The target was a DUF2147 domain-containing protein from the Sinorhizobium/Ensifer group.

Target sequence: MKIVIRRMMMATAVMLLTTGAAHADPIEGDFRTPKTGATAKVAACGASFCMTYTSGAFNGKQFAAFASTGNGKYSGKLIDFTNGGKEYTGKAEIAGSDIKVSGCVMGGLVCKDEIFKRL

Starting nanobody, numbered sequentially, and the initial template: QVKLEESGGGLVQAGRSLRLSCAASEHIFSDYAIGWFRQAPGKERESVAVIINNKGRTSYADSVKGRFTISRDNAKKTLYLQMNSLKPEDTAVYYCAAENLFRPDNLSWGQGTQVTVSS

In silico complex, binder last:
Amino acid sequence: MKIVIRRMMMATAVMLLTTGAAHADPIEGDFRTPKTGATAKVAACGASFCMTYTSGAFNGKQFAAFASTGNGKYSGKLIDFTNGGKEYTGKAEIAGSDIKVSGCVMGGLVCKDEIFKRL
Amino acid sequence: QVKLEESGGGLVQAGRSLRLSCAASEHIFSDYAIGWFRQAPGKERESVAVIINNKGRTSYADSVKGRFTISRDNAKKTLYLQMNSLKPEDTAVYYCAAENLFRPDNLSWGQGTQVTVSS
Repeated sequence: MKIVIRRMMMATAVMLLTTGAAHADPIEGDFRTPKTGATAKVAACGASFCMTYTSGAFNGKQFAAFASTGNGKYSGKLIDFTNGGKEYTGKAEIAGSDIKVSGCVMGGLVCKDEIFKRL
Repeated sequence: QVKLEESGGGLVQAGRSLRLSCAASEHIFSDYAIGWFRQAPGKERESVAVIINNKGRTSYADSVKGRFTISRDNAKKTLYLQMNSLKPEDTAVYYCAAENLFRPDNLSWGQGTQVTVSS
């Protein structure tokens, strides 16, 4: 924390200018997931957006990685740790301030949707 | 593990119909989706049609909607794909598949049956 004070003040100002430079993706933010009530962070991770639990039984575990497919839609991999780590074809869509996250099987034709509420 | 065996493939003229069958070695539990995939030469395997076991809900790829119909006879442990108004673009190896909706089980595949649509 003390090391971060000087670097964070300058890096925060620079990082706020670069990250807040108006191109933050609408999917990014902090959300409450409905299945368990656990919180999650959605943030850029390379060319993708990664979803990581920030509370609950799976705190710190990344459960999704999505790429934008345009028009507020995203696709990638989604993992359900409550089902022994079953991997789904994942989809996401901007829904106002929230996001709709879908886990799909059978090549994307059978899906279950959940609304992640923005905190 | 469910064994799946496809039949009914062959060479057919464009505009005509074929009916594929898939025999299962045992009943598919309500936790499964069952359906058809296809793989054209040089392309990735894609889902075509799926039926959700517990309510008989169906889902289709956009490219086959209105032309293909999936159905099943649970007493005979048989899945069907009625393919009408066939196009040369429907030429592929067709696979029957079953996937558990909630568990990281192995996906069960049939051996595949070739469908060739001549123009």

Every structure and binding effect described here was predicted by computation, not measured.

The first mutant changed valine 50 to methionine, glutamate 99 to methionine and leucine 101 to lysine. In CDR2, Val50 had rested on the target's Met106, Leu109 and Val110. In CDR3, Glu99 had formed a salt bridge with target Lys86 and hydrogen-bonded to the Met106 backbone, while the Leu101 backbone bonded to target Tyr88. The binder was predicted to hold on far more loosely than the template. No reliable pose emerged, perhaps because a charge pair was lost and a new charge approached a hydrophobic surface.

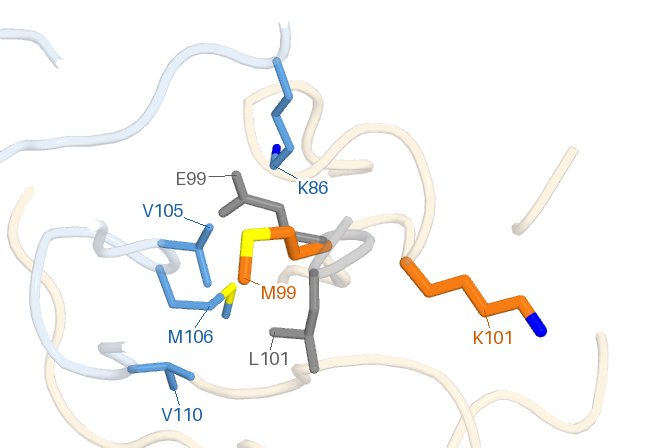
Methionine 99 and lysine 101 are overlaid on the template pose near target Lys86, Val105, Met106 and Val110, with old side chains gray, new ones orange and the target blue. Throughout, dashed lines are the polar contacts of just the one model drawn; the text goes by what most predictions agree on, which may be fewer bonds.

In CDR1, alanine 33 went to isoleucine and isoleucine 34 to leucine. Ala33 had lain against target Met106, which Ile34 only grazed. Predicted affinity was lower. Ile33 still met Met106, but binder Asn100 lost its backbone hydrogen bond to target Lys86, suggesting that added bulk nudged CDR3.

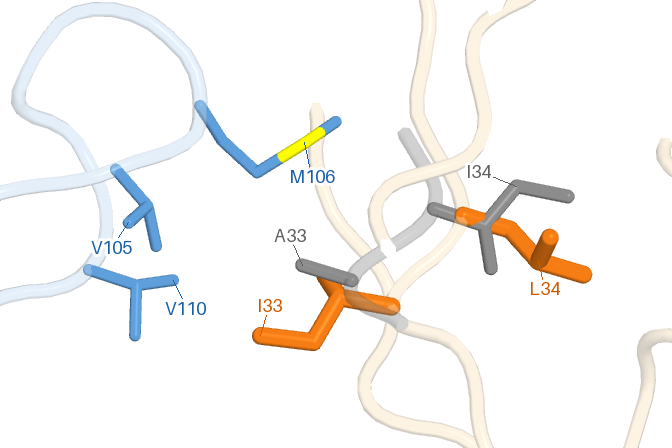
Isoleucine 33 and leucine 34 are shown with target Val105, Met106 and Val110.

Leucine 101 was changed to threonine and phenylalanine 102 to leucine. Their backbones had hydrogen-bonded to target Tyr88 and Asn83, respectively. In the model, the mutant badly underperformed the template. It had no dependable pose, though the smaller side chains may have supported the loop less well.

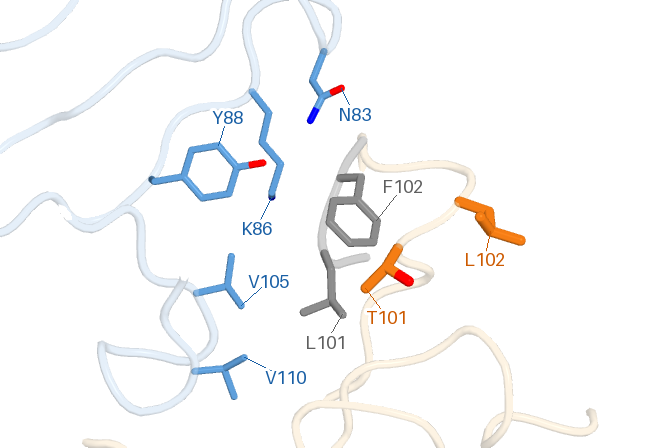
Threonine 101 and leucine 102 are overlaid on the template pose near target Asn83, Lys86 and Tyr88.

Another mutant took valine 50 to arginine and leucine 101 to isoleucine, altering the residues at the target's Met106, Leu109 and Val110 patch and at its Tyr88. It lost much of its predicted affinity. No convincing complex formed, plausibly because arginine brought a charge to a nonpolar patch.

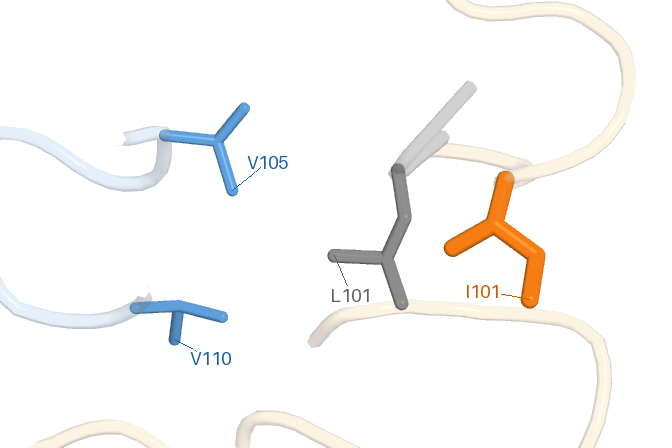
Isoleucine 101 is overlaid on the template pose near target Val105 and Val110.

Isoleucine 34 to glutamine, valine 50 to leucine and leucine 101 to tryptophan came together, at sites bordering target Met106, Val110 and Tyr88, respectively. Predicted affinity stayed near the template's. Trp101 kept the backbone bond and spread over target Tyr88, Val105, Val110, Cys111 and Lys112. However, Leu50 reached only Val110, and binder Ser47 lost its bond to the target's Met106 backbone, so gains and losses may have cancelled.

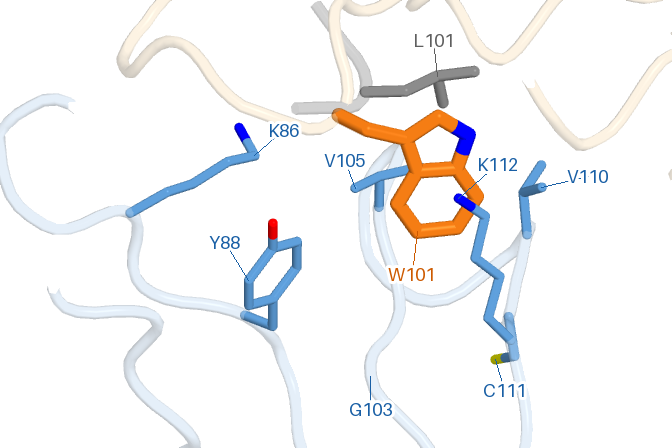
Tryptophan 101 is shown with target Tyr88, Val105, Val110, Cys111 and Lys112.

Isoleucine 34 became methionine, leucine 101 phenylalanine and arginine 103 glutamate. Ile34 and Arg103 had only skimmed target Met106 and Lys86, while Leu101 bonded to Tyr88. The modelled binder held on more loosely than the template. The pose shifted, with Phe101 against target Lys86 and Tyr88 and bonded to the Glu87 backbone, while Glu103 found no lasting partner. Binder Ala33 and Ser47 lost contacts with Met106, which the new ones apparently did not repay.

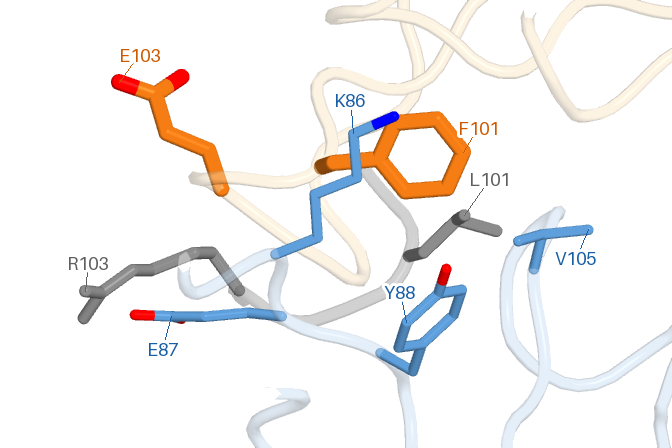
Phenylalanine 101 and glutamate 103 are shown near target Lys86, Glu87 and Tyr88, with the old binder overlaid on the new pose.

Serine 59 to glycine in CDR2 accompanied leucine 101 to alanine and leucine 107 to phenylalanine in CDR3. Ser59 had hydrogen-bonded to the target's Leu109 backbone, Leu101 had bonded to Tyr88, and Leu107 had brushed Met106. Computed affinity was far lower. There was no trustworthy pose, possibly because two contacting residues were trimmed at once.

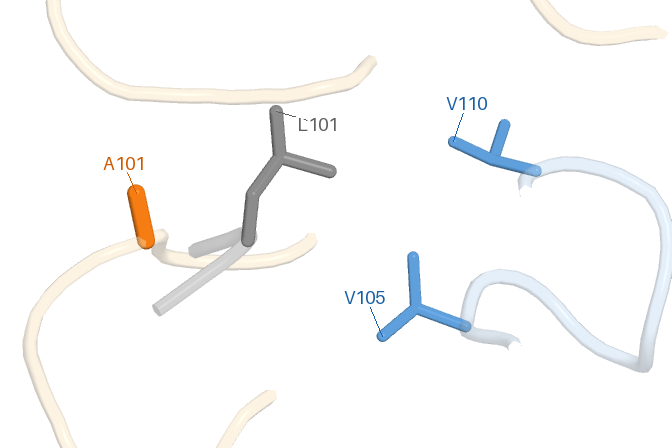
Alanine 101 is overlaid on the template pose near target Val105 and Val110.

Isoleucine 28, which had no stable target contact, went to leucine, and alanine 33, against target Met106, also went to leucine. The mutant was predicted to underperform the template. Leu33 additionally reached target Val110, yet binder Asn100 again lost its bond to Lys86. Both enlargements at 33 thus came with the same loss, suggesting limited room.

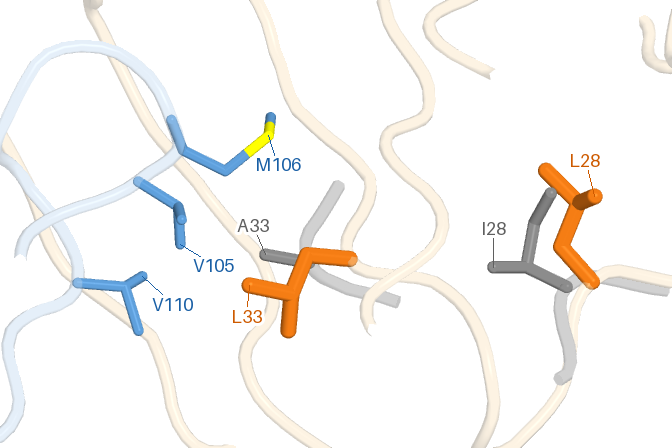
Leucines 28 and 33 are shown with target Val105, Met106 and Val110.

Glycine 35 was changed to leucine, glutamate 99 to glutamine and proline 104 to tyrosine. Gly35 in CDR1 had been just within reach of target Met106, while Glu99 and Pro104 both engaged Lys86. This mutant lost predicted affinity heavily. Without a reliable pose, crowding, the missing charge and a less rigid CDR3 all remained possible causes.

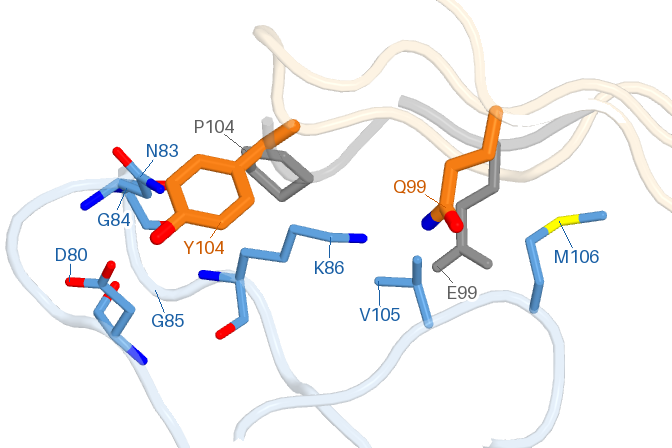
Glutamine 99 and tyrosine 104 are overlaid on the template pose near target Gly84, Lys86 and Met106.

Glycine 35 to arginine was paired with serine 59 to tyrosine, at sites beside target Met106 and Leu109, respectively. Predicted affinity was greatly diminished versus the template. No pose was credible, and a long, charged side chain seemed a poor fit beside methionine, though neither mutation was isolated.

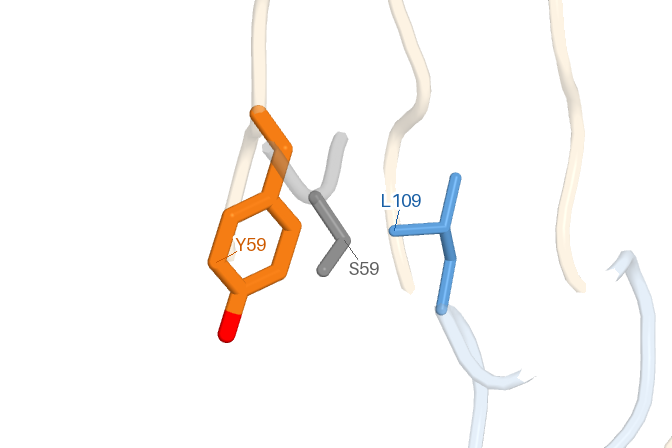
Tyrosine 59 is shown with target Leu109.

Isoleucine 34 went to leucine, glycine 35 to methionine and valine 50 to isoleucine. The first two had lightly touched target Met106, and Val50 had pressed against it. The binder was expected to hold on far more loosely than the template, and no dependable pose was found. Every replacement of Gly35 shared this result, hinting that Met106 needed the space glycine left.

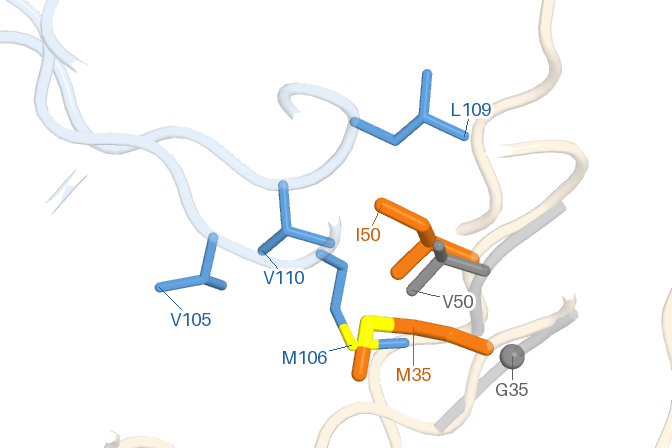
Methionine 35 and isoleucine 50 are overlaid on the template pose near target Val105, Met106, Leu109 and Val110.

Glutamate 99, which engaged target Lys86, Val105 and Met106, was shortened to aspartate, and phenylalanine 102, bonded to target Asn83, became tyrosine. Predicted affinity was about the same. Asp99 kept only the salt bridge, Tyr102 merely brushed Asn83, and binder Pro104 gained contact with target Gly84. Keeping the charge pair may have cushioned the losses.

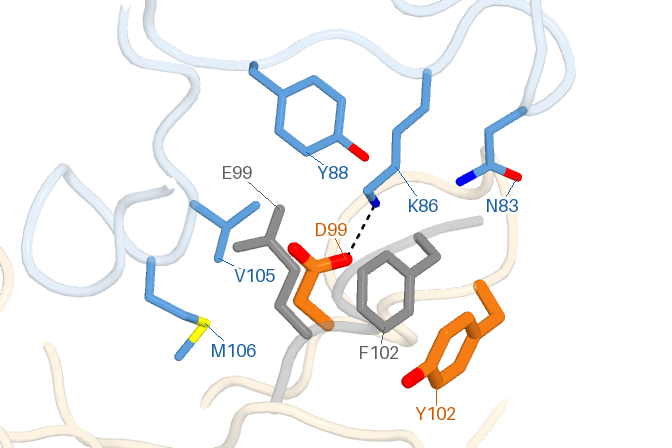
Aspartate 99 and tyrosine 102 are shown with target Asn83, Lys86, Val105 and Met106.

In CDR3, alanine 97, at the edge of target Met106, became glycine, and leucine 101, bonded to target Tyr88, became proline. The mutant fell short of the template in the prediction. Pro101 kept that bond and met target Val105, but binder Glu99 no longer packed against Met106, nor Phe37 against target Gly107. Altered loop geometry may have loosened the fit.

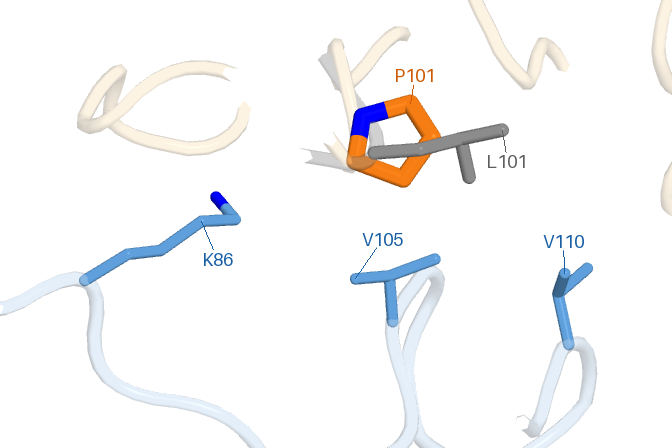
Proline 101 is shown with target Lys86, Val105 and Val110.

Glutamate 99 to aspartate returned, now with isoleucine 34 to methionine. Both original residues had bordered target Met106, with Glu99 also reaching Lys86. The mutant lost predicted affinity. This time Asp99 held Met106 but not the salt bridge, and binder Ser59 stopped packing against target Leu109. Aspartate appeared too short to serve Lys86 and Met106 together.

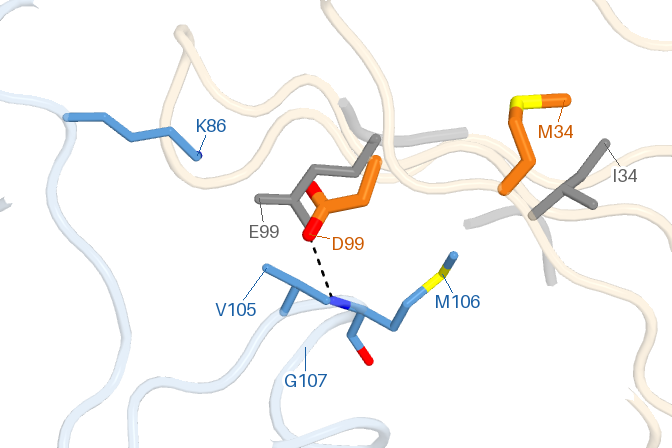
Methionine 34 and aspartate 99 are shown with target Lys86, Val105 and Met106.

Glutamate 99 was changed to serine and arginine 103 to histidine. The former had paired with target Lys86, which the latter scarcely met. Computed affinity fell far below the template's. No convincing pose emerged, as with every uncharged replacement at 99, suggesting that the acid mattered in this template.

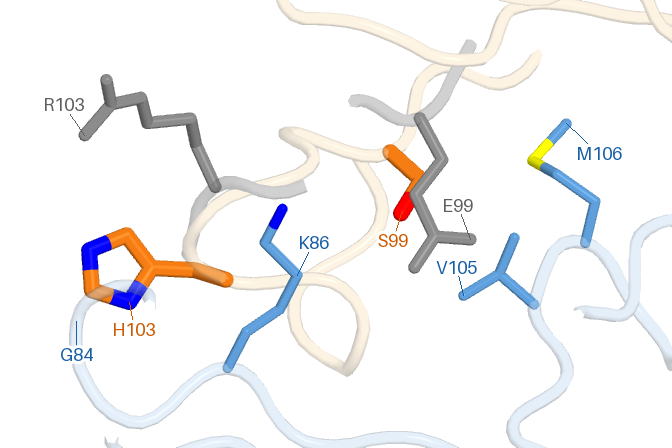
Serine 99 and histidine 103 are overlaid on the template pose near target Gly84, Lys86 and Met106.

Isoleucine 34 became threonine, serine 59 phenylalanine and leucine 107 valine. Ser59 had bonded to the target's Leu109 backbone, while the others had grazed Met106. The binder was predicted to hold on more tightly and became the template. Phe59 gave up the hydrogen bond but covered target Leu109 and Val110, Thr34 stayed peripheral, and Val107 had no persistent contact. Burying hydrophobic surface was a plausible reason, though not isolated. The earlier loss with the similar Tyr59 may have come from its partner, Arg35.

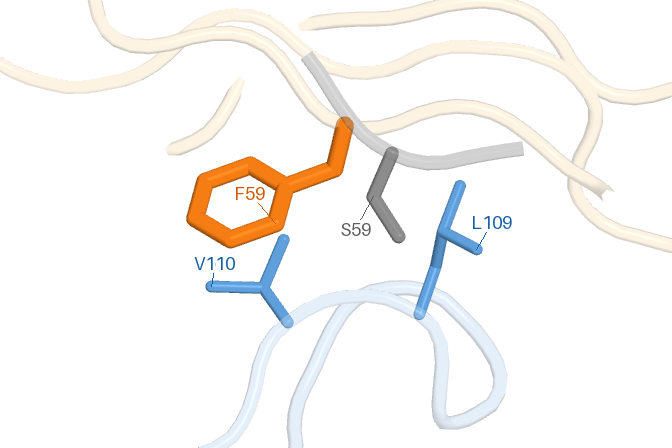
Phenylalanine 59 is shown with target Leu109 and Val110.

On this template, isoleucine 52 in CDR2 and phenylalanine 102 both went to tyrosine. Ile52 had rested on target Val110, and Phe102 now only skimmed Asn83, Lys86 and Tyr88. Predicted affinity was higher, and both mutations were kept. The pose shifted, with Tyr52 lying against target Tyr88, Gly103, Val105 and Lys112 and hydrogen-bonding to the Gly103 backbone. Tyr102 covered target Gly84, Gly85 and Lys86, bonding to Lys86 and the Gly84 backbone. Binder Ala33 moved from Met106 to Val105, and Ser47 lost its Met106 bond. Tyrosine's combination of ring and hydroxyl probably suited these partly polar surfaces, although Tyr102 had brought no net gain earlier alongside Asp99.

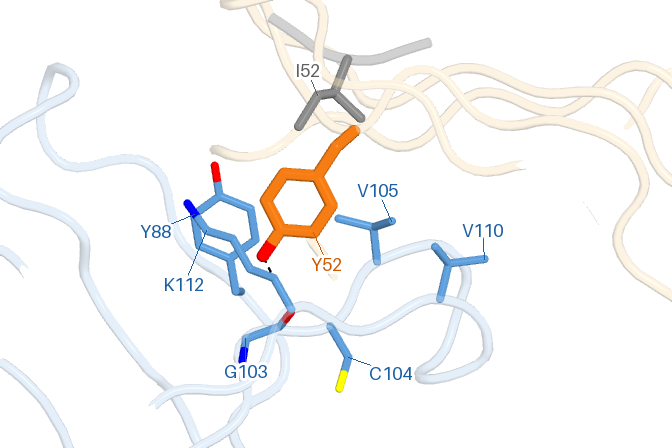
Tyrosine 52 is shown near target Tyr88, Gly103, Val105 and Lys112, with the old binder overlaid on the new pose.

This mutant was the best overall, with a confidently modelled interface and far higher predicted affinity than the start. It carried Thr34, Tyr52, Phe59, Tyr102 and Val107.

Final sequence: QVKLEESGGGLVQAGRSLRLSCAASEHIFSDYATGWFRQAPGKERESVAVIYNNKGRTFYADSVKGRFTISRDNAKKTLYLQMNSLKPEDTAVYYCAAENLYRPDNVSWGQGTQVTVSS

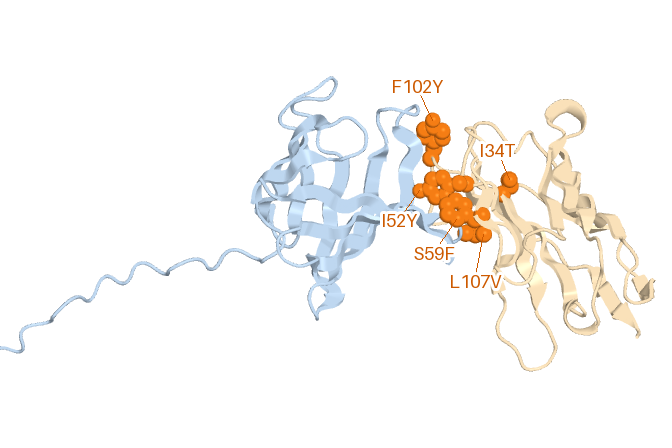
The final complex is shown with the target pale blue, the binder pale orange and side chains that differ from the start as orange spheres.

The predictions favored hydrophobic cover for the target's Val105, Met106, Leu109 and Val110, supplied by binder Ala33, Phe37, Val50, Phe59, Ala97 and Val107. They also favored tyrosines at binder positions 52 and 102, which could pack while hydrogen-bonding to exposed target backbone. Leucine suited 101, ending against target Lys86 and Tyr88, and tryptophan was the only replacement there seen without a predicted loss. Glutamate remained the preferred residue at 99, where it finally held Val105 and Met106 without the original salt bridge. The predictions disfavored bulk at 33, any side chain at 35, uncharged residues at 99 and long or charged ones at 50, with the caveat that no mutation was tested alone.